# Swapping side chains on a two-helix minibinder for a Gag-pol polyprotein

The starting design was an 85-residue minibinder that laid two helices against a Gag-pol polyprotein from Moniliophthora roreri. The target sequence may represent just one domain of that protein.

Target: MSNSNQSRIPQVSLVDPTTVRIRNSDDGVGIPVYSYHPLKLLEPVQVFDTSVGNTSGLSVVPVFNDDDFREWKRKVLAYLNLAKAAYALTNTMPVATGTGDTAVAPDMEVVKEWKTSNTQALGLFQLKLSPTLQWIIKDTAKETWDALKAEYDIPSLPEIFTFFQGLVMARTAEGQNPDHSANLIRQCVAKLSENDFPVPSNFQAMFLLNSLPKSYETVKTQMFVSNKGKDLTFDNILPFIKQEYNRRHMDGVAAYATRISGVQRYTGQSPNWNGQKKFRPHNPNPNSACATPTKSTEI

Starting design: RRRRRDDDDDRRRRRRRRQKEVIQELAKAQEAAVDEFDKVMDEIQDAADGDDDEEREERIERAMKKLFRAFEKFGRDMEREFRRA

Predicted complex (target, then binder):
Amino acid sequence: MSNSNQSRIPQVSLVDPTTVRIRNSDDGVGIPVYSYHPLKLLEPVQVFDTSVGNTSGLSVVPVFNDDDFREWKRKVLAYLNLAKAAYALTNTMPVATGTGDTAVAPDMEVVKEWKTSNTQALGLFQLKLSPTLQWIIKDTAKETWDALKAEYDIPSLPEIFTFFQGLVMARTAEGQNPDHSANLIRQCVAKLSENDFPVPSNFQAMFLLNSLPKSYETVKTQMFVSNKGKDLTFDNILPFIKQEYNRRHMDGVAAYATRISGVQRYTGQSPNWNGQKKFRPHNPNPNSACATPTKSTEI
Amino acid sequence: RRRRRDDDDDRRRRRRRRQKEVIQELAKAQEAAVDEFDKVMDEIQDAADGDDDEEREERIERAMKKLFRAFEKFGRDMEREFRRA
Repeated sequence: MSNSNQSRIPQVSLVDPTTVRIRNSDDGVGIPVYSYHPLKLLEPVQVFDTSVGNTSGLSVVPVFNDDDFREWKRKVLAYLNLAKAAYALTNTMPVATGTGDTAVAPDMEVVKEWKTSNTQALGLFQLKLSPTLQWIIKDTAKETWDALKAEYDIPSLPEIFTFFQGLVMARTAEGQNPDHSANLIRQCVAKLSENDFPVPSNFQAMFLLNSLPKSYETVKTQMFVSNKGKDLTFDNILPFIKQEYNRRHMDGVAAYATRISGVQRYTGQSPNWNGQKKFRPHNPNPNSACATPTKSTEI
Repeated sequence: RRRRRDDDDDRRRRRRRRQKEVIQELAKAQEAAVDEFDKVMDEIQDAADGDDDEEREERIERAMKKLFRAFEKFGRDMEREFRRA
């Protein structure tokens, strides 16, 4: 019994964009001209038909009638992925490569996977596009999917507005952990990217720096000075911002650092940290000077 | 007499085109804000080469205020364009 996993070998990207579209011009399904008679005789098909015949998730996909294409798209992809039938959405039928005596026949298991995927996806489109939208169905699932996306795949303007406003308004209050604002910024950037509105990585850093309270001005200055041009990124600066928060809240950090380093802090040891100061605090707020870890002196 | 299917389809197509135009205008506004950010970064790098620390800090603070005001204006502009769509 052939399992559909056998048809999905790890390299699902067998399609060469230049190998295209040798199609049967009379039926538009995209079945290859190279119908291999001996291969037809050798192939039992009942396993894939059984998997395809399971339509228990089909009702999750609504009929699309030009309302909320992106939600419909998400459900179509979920259904076809669960049915193991999404391959033809992004791949053309595998065809022989080369010409003449050097032609190499395509992997017939991948051809079967493509044919099953294409048939199921086209059937889904016939069932789940409203009658007034049936004109968009083309010869293959990939052509149909591309046409649907070109016509209806409009990013969500309300989401773009909401998440970009979230970026602009992200703030860390004095004394609060900056992790919450940092996570909010990451989340907003990800949602904007899902809506085809990418935020450049160095611009992401600016939202993070802008979210910090006034007591972080020295850290901001250090980040601007230390990171030239495009090196000023969210990922490059976040560790230093976290380090500054941890330094200021040294009761927890000092206890943790002592436990890790094995320093015994109640043995009467002099807390002689050699008087080094590595941090130059911002002058208007002397709190940063007080963030020196007095109890966790280790050398 | 039912012309509504054609009128509804035309109305939806016009709405989608309008939404695409608004998103394009928002992308241009982001690009302008990124260009302003790049200018601010150039100013900071120039200042870091030899000026005293207090002048650099003041220039950074002014630049951040300018950038934040530009972001607020951009936010209001986005809201206005969204309401028009």

The binder's first helix ran from the target's acidic D66 and E151, across its F197 and F203, to its F224. The second helix returned alongside, setting mostly hydrophobic side chains against target M206, F207, F164 and F161. All structures and binding effects here are model predictions, and experiments might show something different.

Each mutant was built on the best design so far, called the working design, and compared with it.

## I60Q

Binder I60, on the second helix, only grazed target T221. Swapping it for glutamine left predicted binding about the same, and the starting design stayed. The glutamine brushed target V225, suggesting a peripheral position with little preference between these side chains.

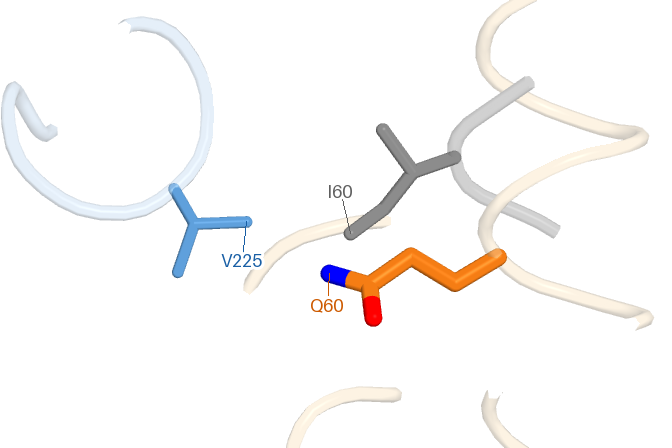
I60Q near target V225, with the old side chain in gray, the new one in orange and the target in blue. Here and below, any dashes link polar atoms that lie close in one sampled model; the discussion ignores those that don't recur across predictions.

## R16K/E57F/E61K

Binder R16 formed salt bridges with target D66 and E151, hydrogen-bonded to the E151 backbone and leaned on Y152 and I154. Binder E57 and E61 had no lasting contacts.

The calculation disfavored this mutant. K16 kept target D66 and I154 but lost E151 and Y152, while F57 skimmed target T221 and K61 stayed free. Lysine probably could not span both acids as arginine's broad guanidinium group did, though the other swaps may have contributed.

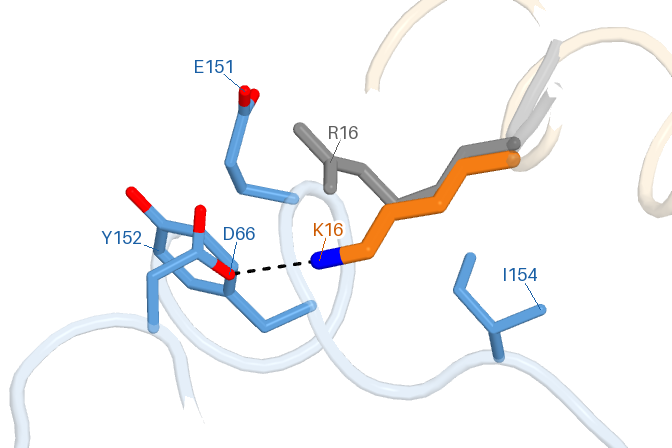
R16K beside target D66, E151, Y152 and I154.

## R16W/Q45I/I60H

Along with the binder's acid-bridging R16 and peripheral I60, this mutant changed Q45, which hydrogen-bonded to the backbone of target F224 and rested against K228.

It was far less likely to bind, by the model. W16 still lay against target Y152 and I154 but made no salt bridges, and I45 kept only target K228. H60 gained a hydrogen bond to target T221, apparently too little to repay the lost polar contacts.

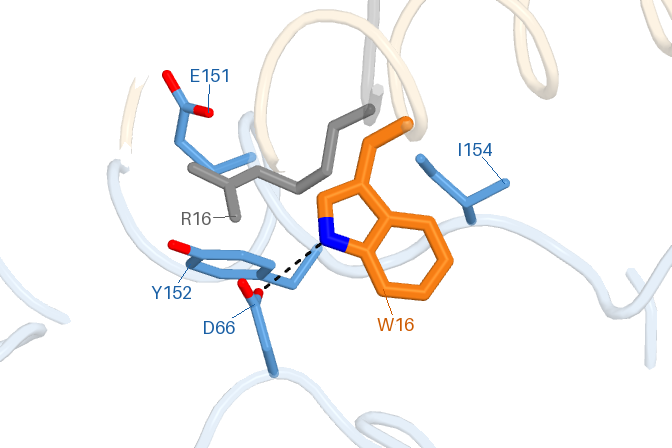
R16W with target D66, E151, Y152 and I154.

## F71L

Binder F71, on the second helix, sat against target F203 and F207. Leucine here was predicted to stabilize the complex, and the mutant became the working design.

L71 kept both partners and added target N210. On the first helix, binder I23 and A27 reached target F197 and binder K20 hydrogen-bonded to the backbone of target A150, although binder V34 lost target P200. A smaller hydrophobic side chain may have let the helices settle more comfortably.

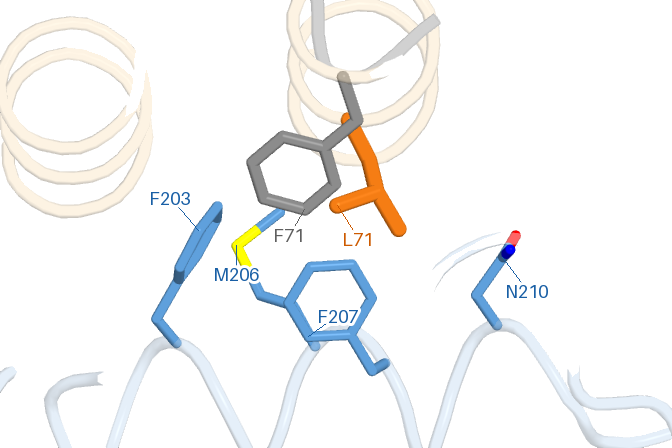
F71L among target F203, M206, F207 and N210.

## M41L

On the first helix, binder M41 touched target F224, G229 and L232. The swap was expected to hurt binding and was dropped. Of those partners, leucine reached only F224, and binder D38 lost its links to target N202 and K230. New salt bridges appeared elsewhere, but methionine's longer, flexible chain seemed the better fit.

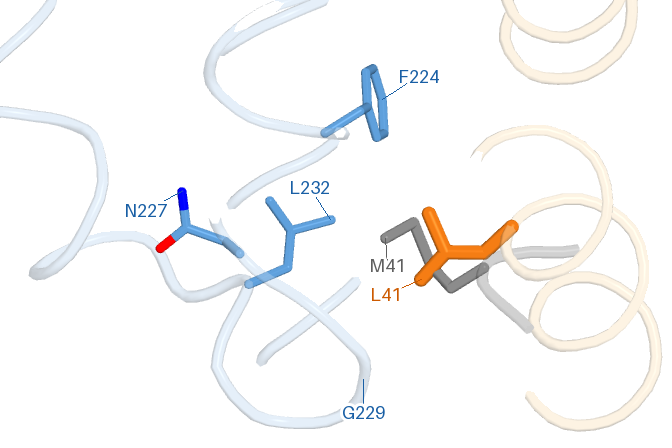
M41L near target F224, N227, G229 and L232.

## E81K

Binder E81, near the end of the second helix, had no persistent target contact. Reversing its charge was predicted to destabilize the complex, so glutamate stayed. Lysine found no partner either, and contacts elsewhere were both gained and lost, leaving no clear explanation.

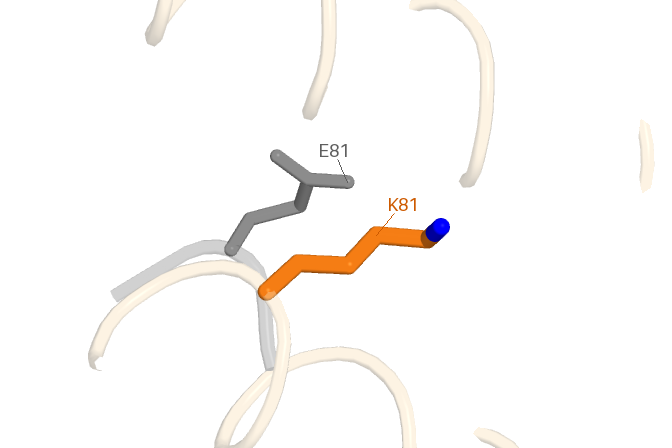
E81K, with no target residue close enough to be drawn.

## L26Q

Binder L26 rested on target F197 midway along the first helix. Glutamine was strongly disfavored by the calculation. It hardly reached F197, and binder I23, A33 and F37 each lost a hydrophobic contact, despite some gains farther along. A polar amide was probably a poor match for this oily surface.

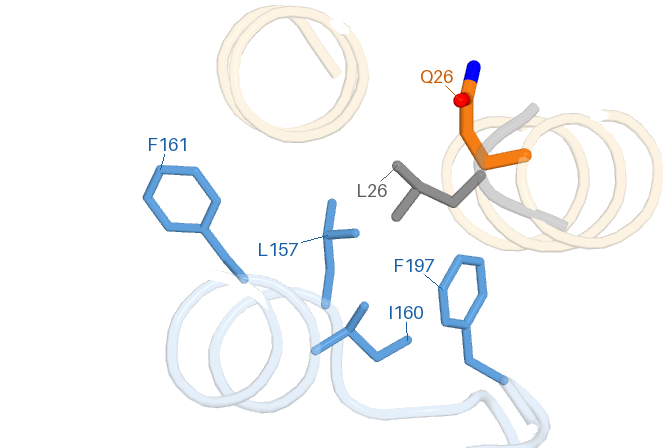
L26Q beside target L157, I160, F161 and F197.

## R5M/R16G/Q45M

Binder R5 had no regular partner, R16 bridged target D66 and E151, and Q45 hydrogen-bonded to the backbone of target F224 and V225.

By the model, this mutant was less likely to bind. G16 retained only a faint touch on target I154, M45 kept target K228 without the hydrogen bonds, and M5 touched nothing consistently. Losing polar anchors at both ends of the interface was the likely cost.

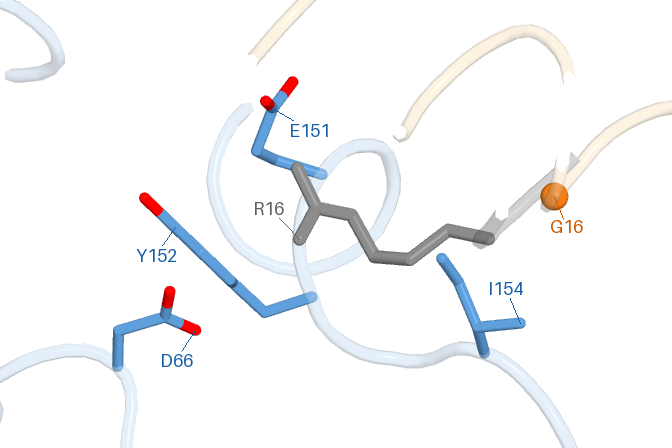
R16G facing target D66, E151, Y152 and I154.

## R13N/Q30L/D38N

Binder Q30 nestled among target F197, P200 and F203 while hydrogen-bonding to the P198 backbone. Binder D38 made a hydrogen bond to target N202 and a salt bridge to K230, and binder R13 grazed target E151.

Together the swaps were expected to hurt badly. L30 found hydrophobic company in target F164, F197 and F203 but could not make the backbone bond. N38 only brushed target N202, N13 had no partner, and binder R16 lost its salt bridge to target E151. Any of these polar losses could have mattered.

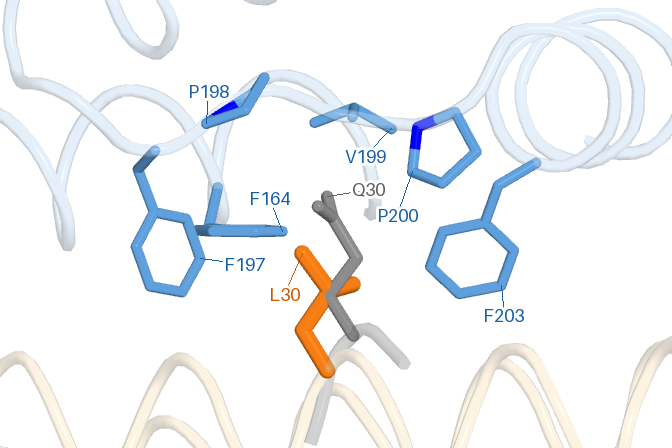
Q30L among target F164, F197, P198, P200 and F203.

## R12V/F37L/Q45F

Binder R12 lay against target D66, and binder F37 against target N202, M206 and L232. Binder Q45 held the target backbone at F224 and V225.

This combination was predicted to destabilize the complex greatly. The binder shifted: V12 lost contact, L37 moved to target F203, and F45 spread over target F224 and the following loop. That extra packing apparently could not replace the backbone hydrogen bonds and other lost contacts, including binder R16's salt bridge to target E151.

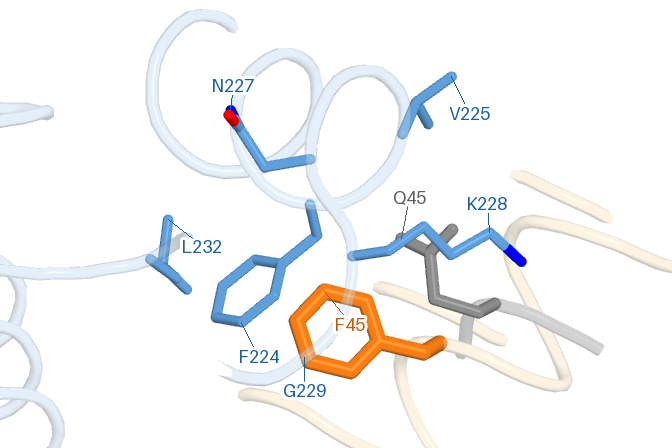
Q45F beside target F224, V225, N227, K228, G229 and L232.

## R12K/E31A/F37M

This mutant also changed binder R12, next to target D66, and binder F37, over target M206, along with E31, which had no firm contact.

The calculation found little difference, and the working design stayed. K12 kept target D66 and hydrogen-bonded to its backbone, M37 covered target N202, F203 and M206, and A31 remained free. Keeping a positive charge at 12 and a long hydrophobic chain at 37 may have been enough.

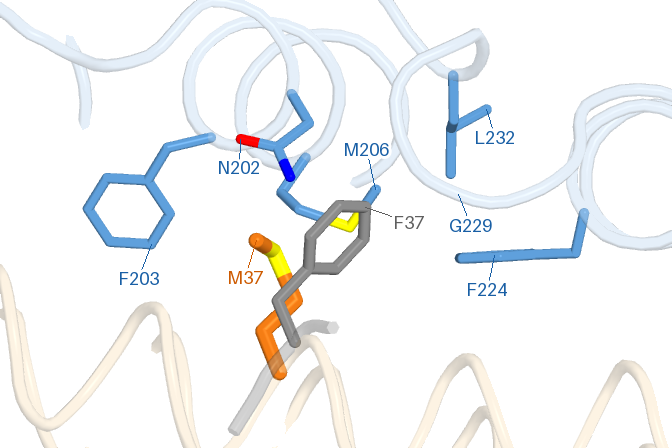
F37M near target N202, F203, M206 and L232.

## R13Y/R16H/I60V

Binder R13 lightly touched target E151, and binder I60 skimmed target T221 and V225. Binder R16 paired with target D66 and E151.

The model rated this mutant much less likely to bind. Y13 and V60 remained marginal, while H16 kept only target I154, and binder D38 lost its salt bridge to target K230. Shorter and mostly uncharged, histidine was probably a poor partner for the acidic patch.

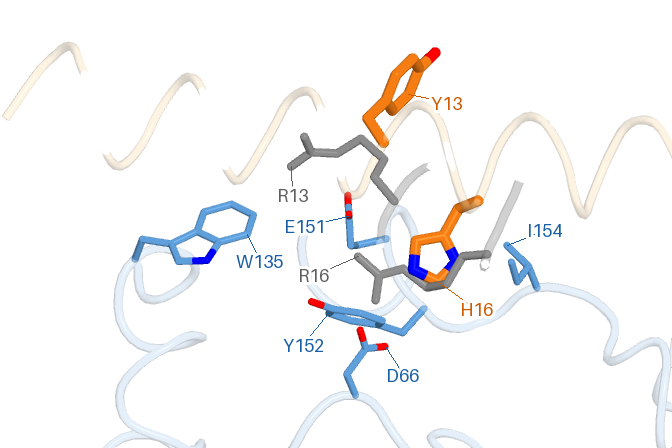
R16H and R13Y with target D66, W135, E151, Y152 and I154.

## E57D/M64E/F82L

All three swaps lay on the second helix. Binder M64 touched target K220, T221 and F224, binder F82 met target F161, and binder E57 had no lasting partner.

The calculation favored this mutant, and its swaps joined F71L in the working design. E64 hydrogen-bonded to target T221 while staying against F224, L82 kept target F161, and D57 remained free. The new hydrogen bond was a plausible reason, though none of these swaps was tested alone.

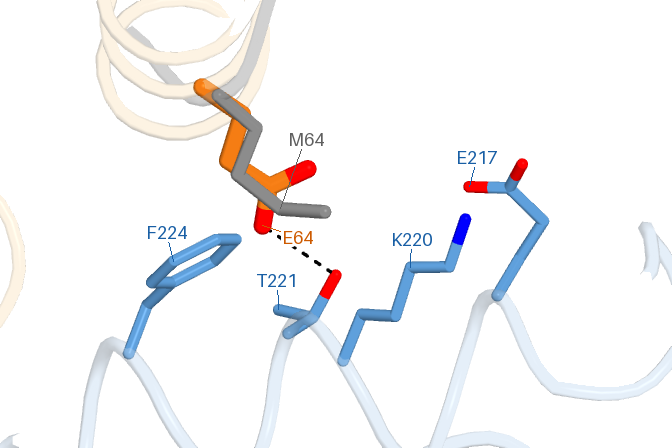
M64E beside target E217, K220, T221 and F224.

## V34M/E64M/F74E

Binder V34 sat on target P200 and F203, binder E64 bonded to target T221, and binder F74 lay among target F164, F203 and F207.

These swaps were expected to hurt severely and were not kept. The binder moved, with M34 keeping the same partners, M64 giving up the hydrogen bond and E74 scarcely reaching target F164. Putting a charge into an aromatic cluster was the likeliest problem, although its effect was not isolated.

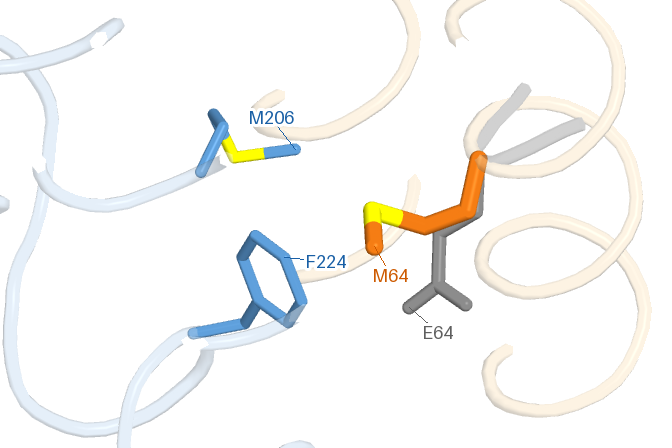
E64M near target M206 and F224.

## R5N

Binder R5, near the start of the first helix, now just brushed target T132. Asparagine left predicted binding essentially unchanged, so arginine stayed. N5 had no sustained contact, suggesting that this position contributed little.

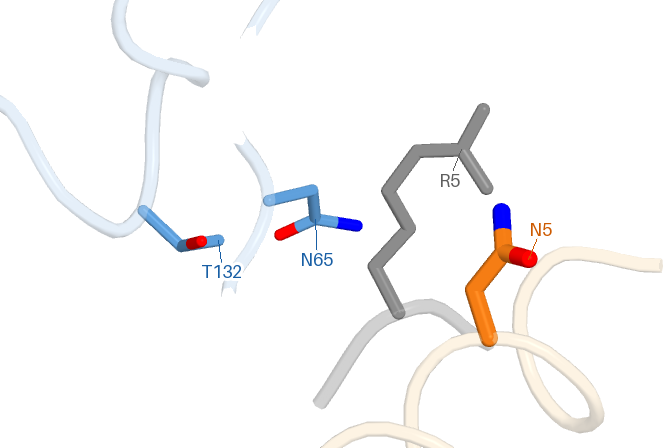
R5N near target N65 and T132.

## The final design: E57D/M64E/F71L/F82L

The best design carried these four swaps. By the model, it was far more likely to bind than the start, and its interface was predicted with confidence.

Final design: RRRRRDDDDDRRRRRRRRQKEVIQELAKAQEAAVDEFDKVMDEIQDAADGDDDEERDERIERAEKKLFRALEKFGRDMERELRRA

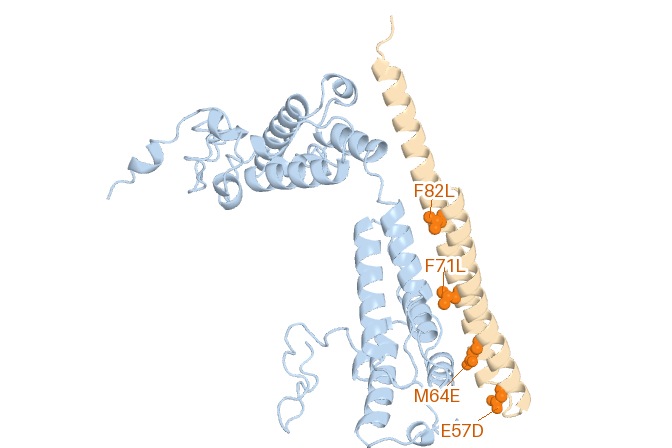
The final complex, with the target in pale blue, the binder in pale orange and the side chains of E57D/M64E/F71L/F82L as orange spheres.

## What this target wants from a binder

The predictions favored a hydrophobic center covering the target's F161, F164, F197, F203 and F207, supplied by binder residues such as L26, L71 and F74. Single swaps gave the clearest evidence on chemistry and shape: leucine was preferred to glutamine at binder position 26 and to phenylalanine at 71, while methionine was preferred to leucine at 41, beside target F224 and L232.

The favored designs also had polar anchors. Binder R16 bridged target D66 and E151, binder Q30 and Q45 bonded to the target backbone, binder D38 met target N202 and K230, and binder E64 reached target T221. These positions changed only in combinations, so their individual importance remained an inference, although every mutant that replaced R16 or Q45 was disfavored.

The predictions argued against putting polar or charged groups at binder positions 26 and 74, trading the polar anchors for hydrophobic bulk and, for unclear reasons, placing lysine at 81. They were more forgiving at the edges, where R5N and I60Q made little difference.